# Fitting a minibinder to ribosomal protein bS6

A protein surface that mixes leucines and tyrosines with charged side chains poses a chemical problem. Covering nonpolar atoms releases water favorably, but any polar group covered along with them loses its water and needs a new partner. The site considered here is such a mixture, formed mostly by strands and loops of small ribosomal subunit protein bS6 from an unclassified Ignavibacteriota bacterium.

Target sequence: MAERRRYETTLIINAALEDQEIDAVVSKVTKYIEDNGGEVENIKNAGRRRLAYPINKKYNGCYVHIQFLASSEFQTIYNKFLILEDTILRHLNLDLPDAMIEYRKQRDLEAGKVSTEKVEEKS

Starting minibinder, 63 residues with three helices: QSYLEIALYELDSEEAVRLLRRLIARLERDPDFGSPAIRREYERAQTAANVAAFELEERREAQ

Backbone model:
């Protein structure tokens, strides 16, 4: 029986692409995950950044993080799929630990709590 | 649990960058550096270092 585990994929996408093209790459990846029995839980486009280590003579990349549920058996075909995508400069697939998920939930609640606090008056 | 998961999820970003830079330098000196296995480890370590460096930069900007 295939049990689903939670993963996080980091994509470093060619930053020379237009935003619409980057969105299309991300959609192609998320569709592939879902077509193969996975479930995408969160997508974060963290933006374009200079790379500390150049990739294929490119010095900038666009970082996208995808959190999803899938079986461990999916990882082999998923890695092959990502390798064949020329617009993806690098990918990193890691098990996303429950502790990290809980930490992110607490961080997000604290940020929301701060943003909803009343501001006692002006000056 | 791989060393990349430890570096990215368990260490702070400055420690992660330092550790991954040392790993990258060691892999570059490996006699088998051209082999597919060492090249794959090198590319994965560089990718993790790029992620860790980005997270460190983000945290410094938020503070």
């Amino acid at each position: 029986m295939a049990e689903r585990r939670r993963y996080e994929t980091t994509l470093i996408i060619n930053a020379a692409l237009e935003d619409q093209e980057i969105d299309a790459v991300v959609s192609k990846v998320t569709k592939y995950i879902e077509d193969n029995g996975g479930e995408v839980e969160n997508i974060k486009n963290a933006g374009r950044r200079r790379l500390a280590y150049p990739i294929n003579k490119k010095y900038n990349g666009c970082y996208v993080h995808i959190q999803f549920l899938a079986s461990s058996e999916f990882q082999t075909i998923y890695n092959k799929f990502l390798i064949l995508e020329d617009t993806i400069l690098r990918h990193l697939n890691l098990d996303l630990p429950d502790a990290m998920i809980e930490y992110r939930k607490q961080r997000d609640l604290e940020a929301g709590k701060v943003s909803t606090e009343k501001v006692e008056e002006k000056s | 649990q791989s060393y990349l998961e430890i570096a990215l999820y368990e260490l702070d970003s400055e420690e992660a960058v330092r550790l991954l830079r040392r790993l990258i330098a060691r892999l570059e000196r490996d006699p088998d550096f051209g082999s597919p296995a060492i090249r794959r480890e090198y590319e994965r370590a560089q990718t993790a270092a790029n992620v860790a460096a980005f997270e460190l930069e983000e945290r410094r900007e938020a503070q």

Every structure and binding effect described here is inferred by computation, and none is measured. Each design adds mutations to the incumbent, the best binder so far, and they are carried forward only if that design becomes the new incumbent.

## The target's strands and their neighboring loops

What is the predicted effect of Leu8→Phe on binding?

Improvement. In binder helix 1, Leu8 only grazes target Leu92 and Leu94, whereas Phe8 rests against both. The larger ring probably covers this nonpolar strand surface more fully. Binder Leu4 and Val51 also gain contact with target Leu92, while binder Glu5 loses its contacts with target Leu94 and Asp95. This design becomes the incumbent.

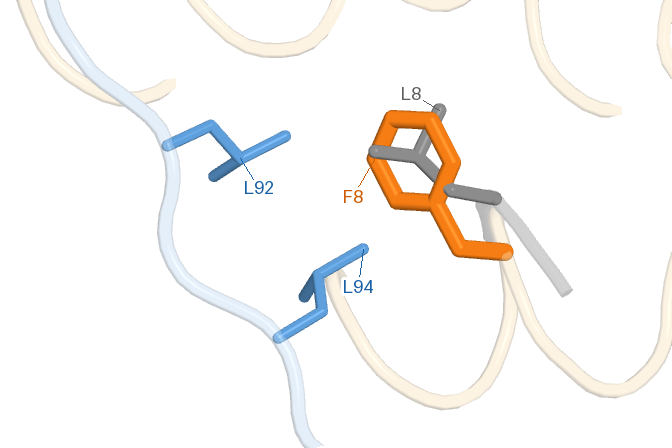
Leu8→Phe, with the old side chain in gray, the new one in orange, and target Leu92 and Leu94 in blue. Dashes in these pictures mark polar contacts in a single prediction; some don't hold up in repeat predictions, and the text doesn't count them.

What would you expect from Glu55→Tyr?

Expect much weaker binding. Glu55, in binder helix 3, lies near the like charge of target Glu8. Tyrosine hydrogen-bonds to target Glu8 and His65 and leans on the histidine, which looks attractive locally. However, the binder shifts, its Leu4 leaving target Leu92 as its Asp12 pairs with target Arg107. Accommodating the ring may spoil the wider fit.

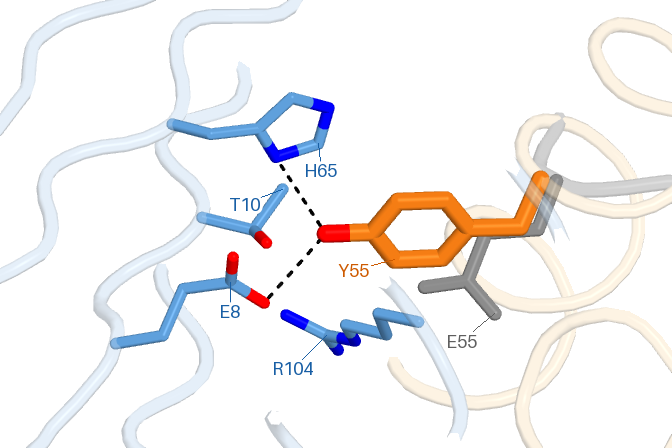
Glu55→Tyr with target Glu8, Thr10, His65 and Arg104.

Would swapping the incumbent for the Tyr9→Leu design improve binding?

No, a setback is predicted. Tyr9 in binder helix 1 hydrogen-bonds to the backbone of target Asp95 and touches target Met100. Leucine contacts target Pro97 and Met100, but its side chain cannot form a hydrogen bond, and the packing apparently fails to compensate.

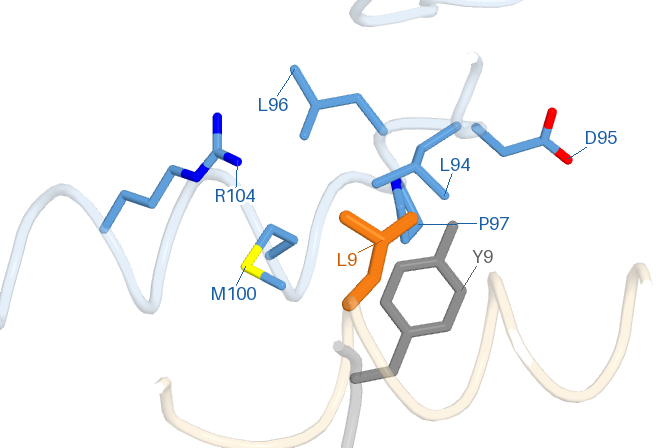
Tyr9→Leu near target Asp95, Pro97 and Met100.

Does Asn50→Trp strengthen binding?

No, predicted binding gets far weaker. From binder helix 3, Asn50 nestles against target Leu51 and Tyr53 and hydrogen-bonds to the backbone of target Ala52 and Tyr53, while its own backbone bonds to target Tyr63. The tryptophan design cannot be placed reliably on the target. A bulky indole is probably a poor substitute for a small amide matched to a loop's backbone.

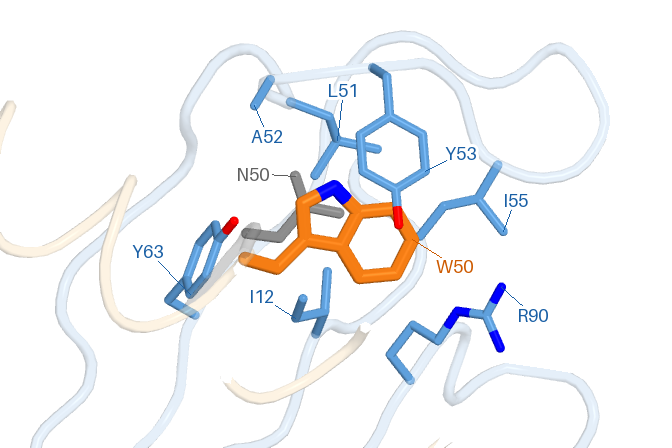
Asn50→Trp among target Leu51, Ala52, Tyr53 and Tyr63.

## Around target Arg49 and Arg90

Which word describes the computed binding consequence of Glu57→Ile?

Decline. Glu57 in binder helix 3 forms a salt bridge with target Arg49, and isoleucine finds no lasting contact. The loss of a negative charge beside that arginine is the likely cost.

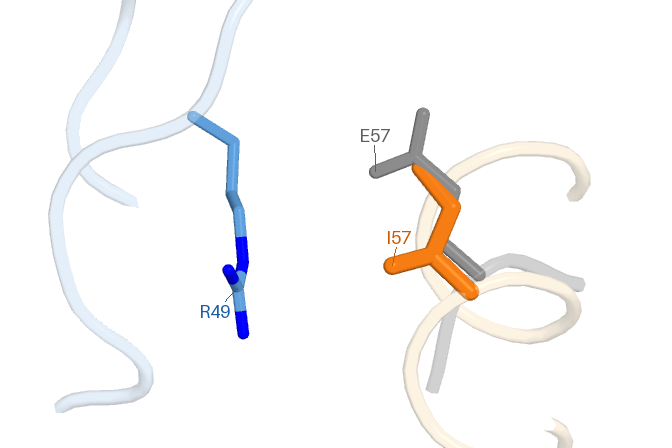
Glu57→Ile beside target Arg49.

What should happen if Glu61→Arg is applied to the binder?

Expect roughly unchanged binding. Near the end of helix 3, a salt bridge to target Arg49 gives way to neighboring positive charges, and binder Glu58 loses its bridge to target Lys44. These contacts do not explain the tolerance, although water may screen charges at a helix end. The incumbent stays.

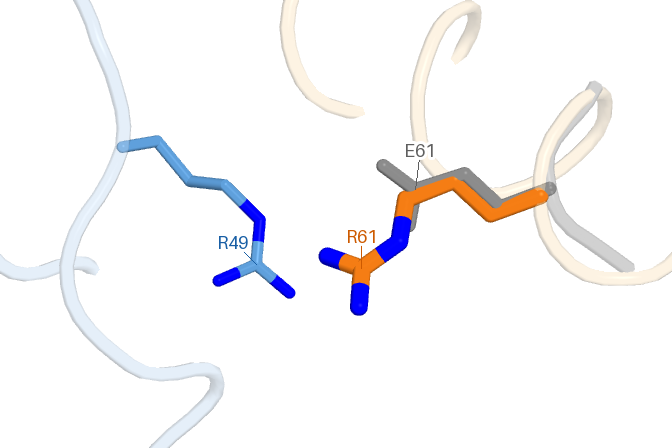
Glu61→Arg near target Arg49, with the old binder laid onto the new pose.

Would the Glu43→Gln design be an advance on the incumbent?

No, it is predicted to be a lateral change. Glu43 in binder helix 3 pairs with target Arg90, which the neutral glutamine only brushes. That salt bridge seems to add little, perhaps because pairing charges scarcely repays the cost of stripping their water.

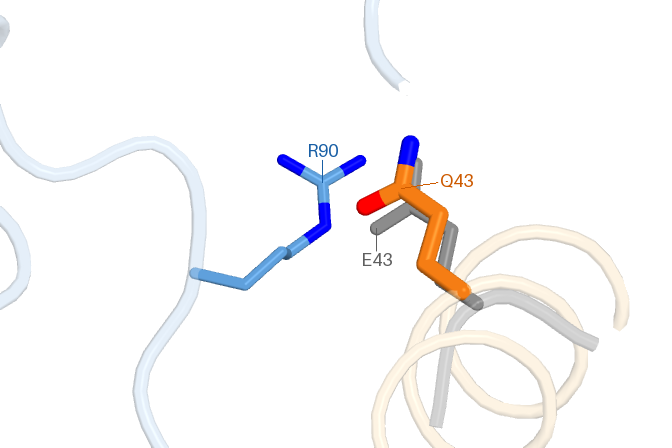
Glu43→Gln beside target Arg90.

Does Phe54→Val tighten the binder's hold on the target?

Yes, modelled binding strengthens greatly. Phe54 in binder helix 3 lies against target Ala46, Arg49, Tyr63 and His65. Valine keeps only the Arg49 and Tyr63 contacts, but binder Glu58 now hydrogen-bonds to target His65. The ring may have been crowding its neighbor, so a side chain that touches more does not necessarily fit better. Val54 joins Phe8 in the incumbent.

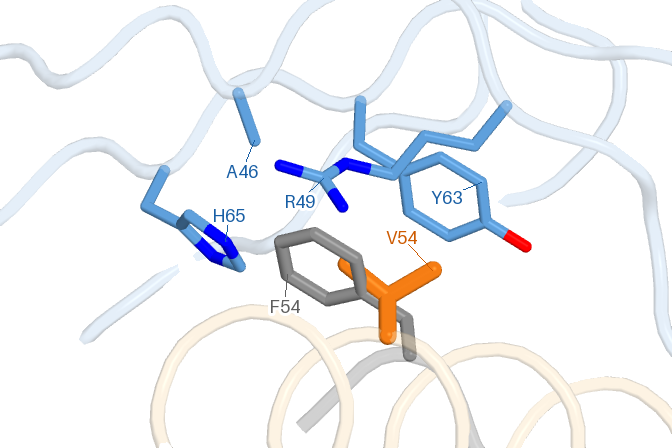
Phe54→Val with target Ala46, Arg49, Tyr63 and His65.

## Near target Tyr53 and Asp95

What effect is Ala53→Ser predicted to have on binding?

None. Alanine and serine at this position in binder helix 3 both make only glancing contact with target Ala52. The added hydroxyl appears to find no partner, and the mutation is not kept.

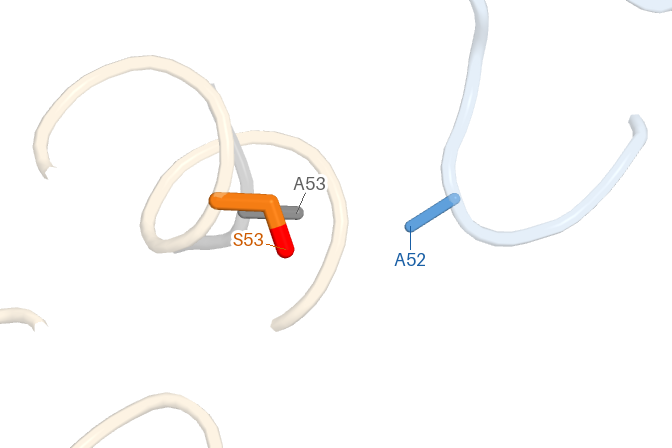
Ala53→Ser beside target Ala52.

What would you expect if the binder carried Tyr9→Phe?

Expect much weaker binding. Phenylalanine still meets target Met100, but loses the contact with target Pro97 and the hydrogen bond to the backbone of target Asp95. Leucine and phenylalanine both lack the hydroxyl and both fall behind, which suggests that this group matters and a ring alone is insufficient.

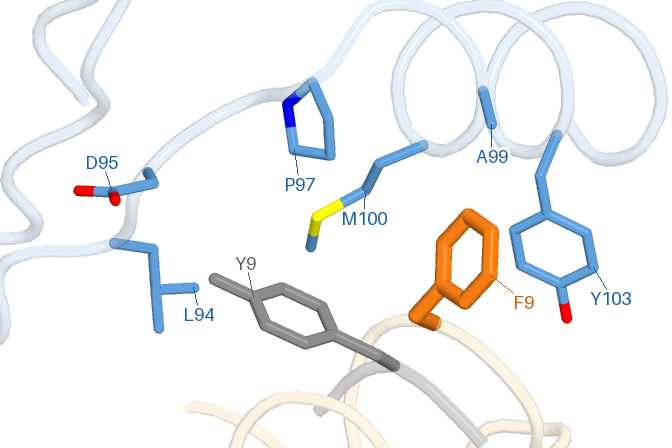
Tyr9→Phe near target Asp95, Pro97, Met100 and Tyr103.

Would trading the incumbent for Arg21→Leu/Ala48→Asp/Glu57→Asp improve binding?

No, the prediction is a large setback, with no dependable bound arrangement. In the incumbent, binder Arg21 skims target Tyr53, binder Ala48 skims target Leu92, and binder Glu57 pairs with target Arg49. An aspartate near the nonpolar Leu92 could be costly, but this design cannot separate the effects of its mutations.

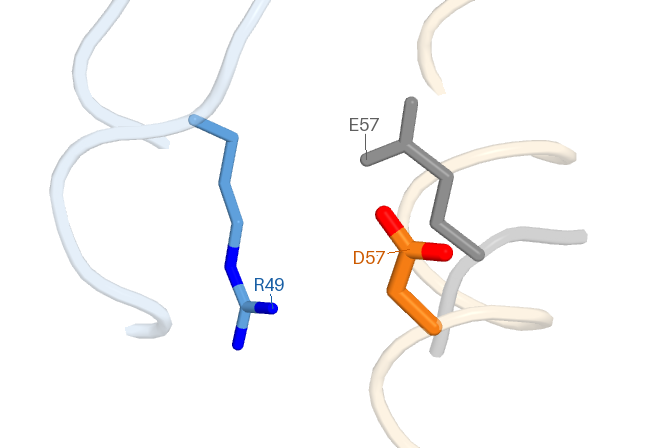
The Glu57→Asp mutation beside target Arg49.

Does Arg21→Pro strengthen binding?

No, computed binding gets weaker. Either residue makes only light contact with target Tyr53, and binder Asp12 gains a hydrogen bond to target Tyr103, so the contacts offer no explanation. Proline lacks the backbone NH that a helix uses for hydrogen bonding and may disturb binder helix 2.

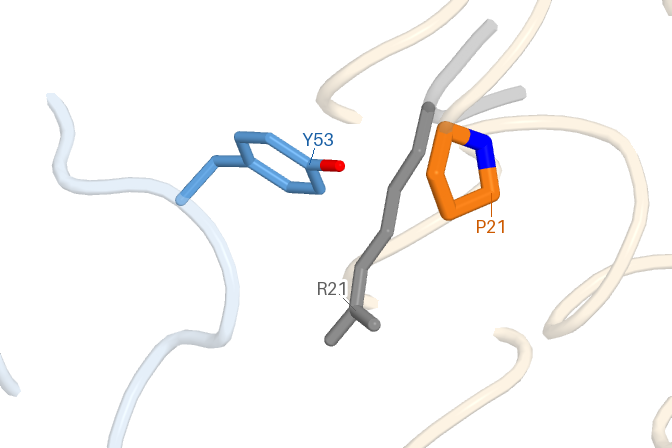
Arg21→Pro beside target Tyr53.

## Binder helix 3 and the surface around target His65

What verdict sums up the predicted effect of Glu58→Pro/Arg59→Glu/Glu61→Lys?

Decline. Binder Glu58 bridges to target Lys44, lies against target Ala46 and His65, and hydrogen-bonds to the histidine. Proline gives all this up for slight contact with target Arg48 and Arg49. Binder positions 57 and 61 lose their bridges to that Arg49, although the new Glu59 settles against target Gly47 and Arg49 and fresh backbone hydrogen bonds appear nearby. The helix end seems to rearrange, and no one mutation can be blamed.

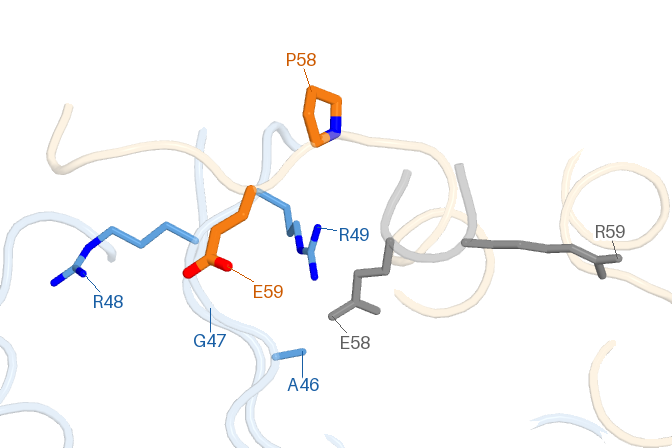
Glu58→Pro/Arg59→Glu with target Ala46, Gly47, Arg48 and Arg49, the old binder laid onto the new pose.

What would you expect from Gln46→Lys/Glu55→Lys/Arg59→Glu?

Expect stronger binding, probably. Where binder Glu55 faces a like charge in target Glu8, Lys55 forms a salt bridge and also rests on target His65. Binder position 46 keeps its contact with target Tyr53, and position 59 loses a faint one with target Tyr103. The charge reversal at 55 is the most plausible cause, though it is not tested alone. All three mutations enter the incumbent.

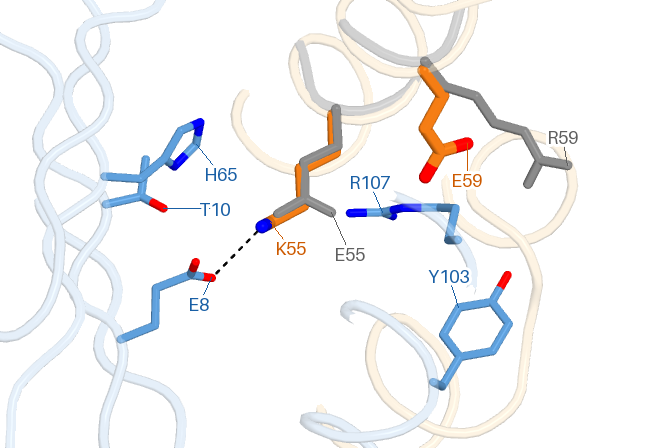
Glu55→Lys/Arg59→Glu with target Glu8, His65, Tyr103 and Arg107.

Would applying Val54→Phe to this incumbent improve binding?

No, the reversion is a predicted setback. The ring regains target Ala46 and His65, while binder Glu58 stops packing against those same residues. This supports the idea that binder positions 54 and 58 compete for space. Valine stays.

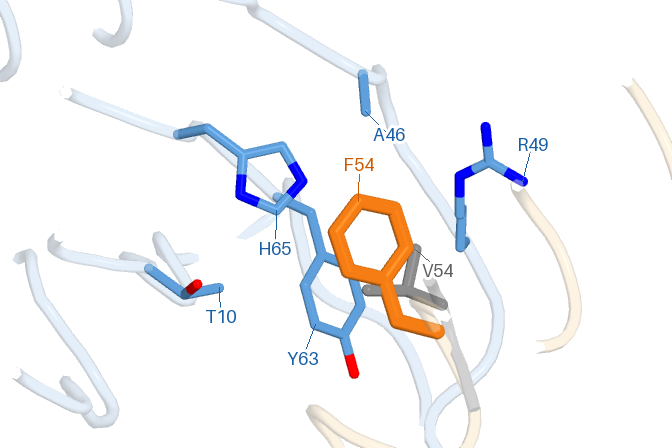
Val54→Phe with target Ala46, Arg49, Tyr63 and His65.

## Across the binder's helices

Does Glu15→Gln strengthen binding?

No, predicted binding stays about the same. Neither side chain at this helix 2 position holds a contact with the target, so the charge probably matters little. Binder Tyr9 gains some packing against target Asp95, but the incumbent stands.

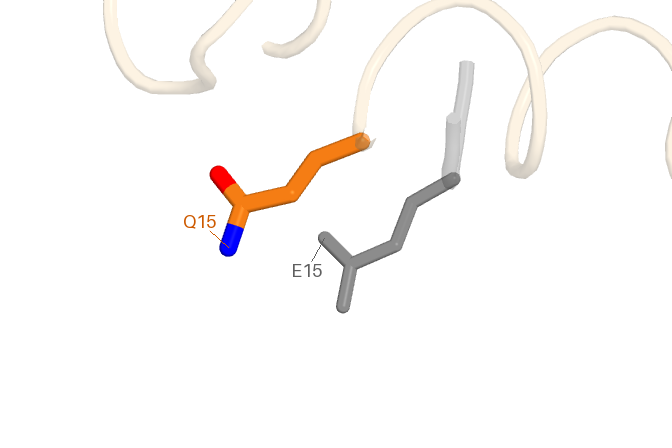
Glu15→Gln, with no target residue close enough to be drawn.

What does Glu58→Asp mean for modelled binding?

Decline. Aspartate keeps the charge but is one methylene shorter. It abandons target Lys44, Ala46 and His65 to pair with target Arg49, which loses its bridge to binder Glu61. Since the Glu61→Arg design tolerates losing the same salt bridges, glutamate's reach to target Ala46 and His65 may be what counts.

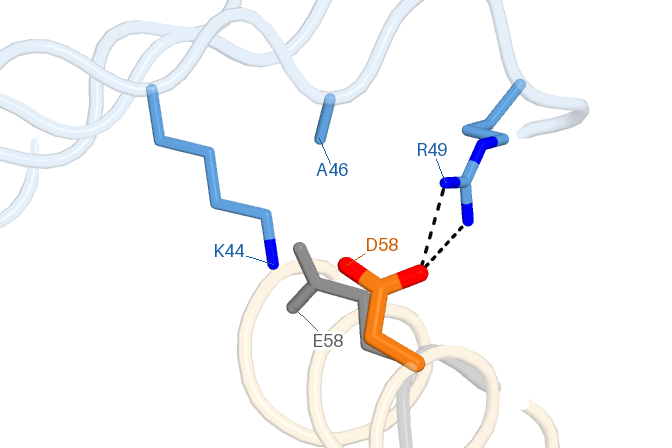
Glu58→Asp with target Lys44, Ala46 and Arg49, the old binder laid onto the new pose.

What should follow from Ile24→Met/Glu57→Asp/Ala62→Ser?

Expect roughly unchanged binding. Methionine in binder helix 2 sits against target Tyr53 as isoleucine does, binder Asp57 only just reaches target Arg49, and binder position 62 remains unengaged. Binder Lys46 gains a hydrogen bond to the backbone of target Pro54, while binder Asn50 slips off target Leu51. Effects may cancel, but Glu57→Asp now seems unlikely to explain the earlier large setback by itself. None of these mutations is kept.

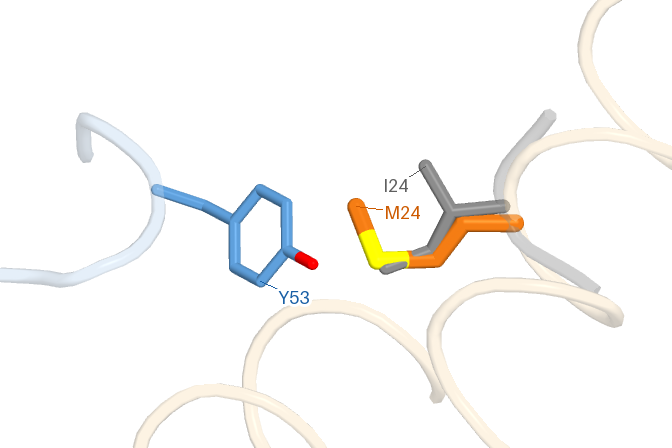
The Ile24→Met mutation beside target Tyr53.

Would replacing the incumbent with Leu4→Arg/Asn50→Thr/Val51→Phe improve binding?

No, a severe setback is predicted, and no trustworthy complex emerges. In the incumbent, binder Leu4 and Val51 cover target Leu92, Val51 also meets target Thr10, and binder Asn50 bonds to the target's loop backbone. A charge on the nonpolar patch, a missing amide or an oversized ring could each be responsible.

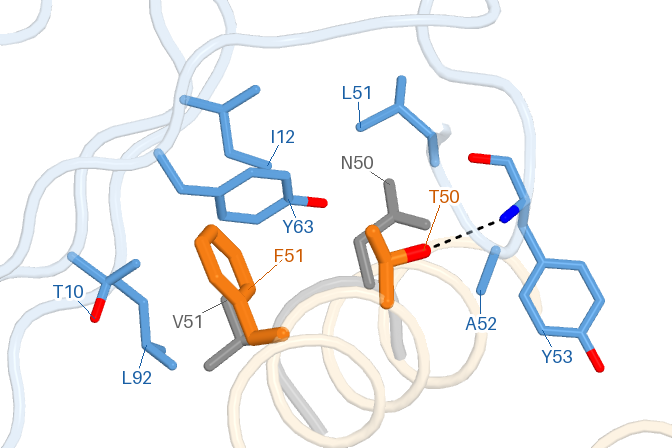
Asn50→Thr/Val51→Phe with target Thr10, Ala52, Tyr53, Tyr63 and Leu92.

## The whole interface

The best design carries Leu8→Phe/Gln46→Lys/Phe54→Val/Glu55→Lys/Arg59→Glu. It is predicted to bind far better than the starting minibinder, and its interface is modelled with confidence.

Final sequence: QSYLEIAFYELDSEEAVRLLRRLIARLERDPDFGSPAIRREYERAKTAANVAAVKLEEEREAQ

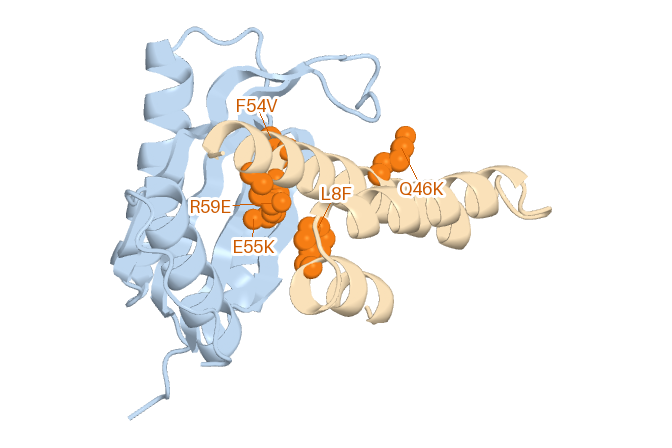
The final complex, with the target in pale blue, the binder in pale orange, and side chains that differ from the start as orange spheres.

In binder helix 1, the predictions favor phenylalanine at position 8 to cover target Leu92 and Leu94, and tyrosine at 9 to hydrogen-bond to the backbone of target Asp95. Binder Leu4 and Val51 extend the nonpolar cover, while binder Arg21, Ile24, Lys46 and Ala49 gather around target Tyr53.

In binder helix 3, they favor a small amide, Asn50, against the target's loop backbone, and a compact Val54 that leaves room for the full length of Glu58 to reach target His65. An acidic residue at 57 appears to suit target Arg49, and lysine at 55 to suit target Glu8, although the latter evidence comes from a combined design. The salt bridges of binder Glu43 and Glu61 each look dispensable.

The predictions argue against large aromatic rings at binder positions 50, 54 and 55, removing the hydroxyl at 9, shortening the acid at 58, placing isoleucine at 57, and introducing proline into the helices.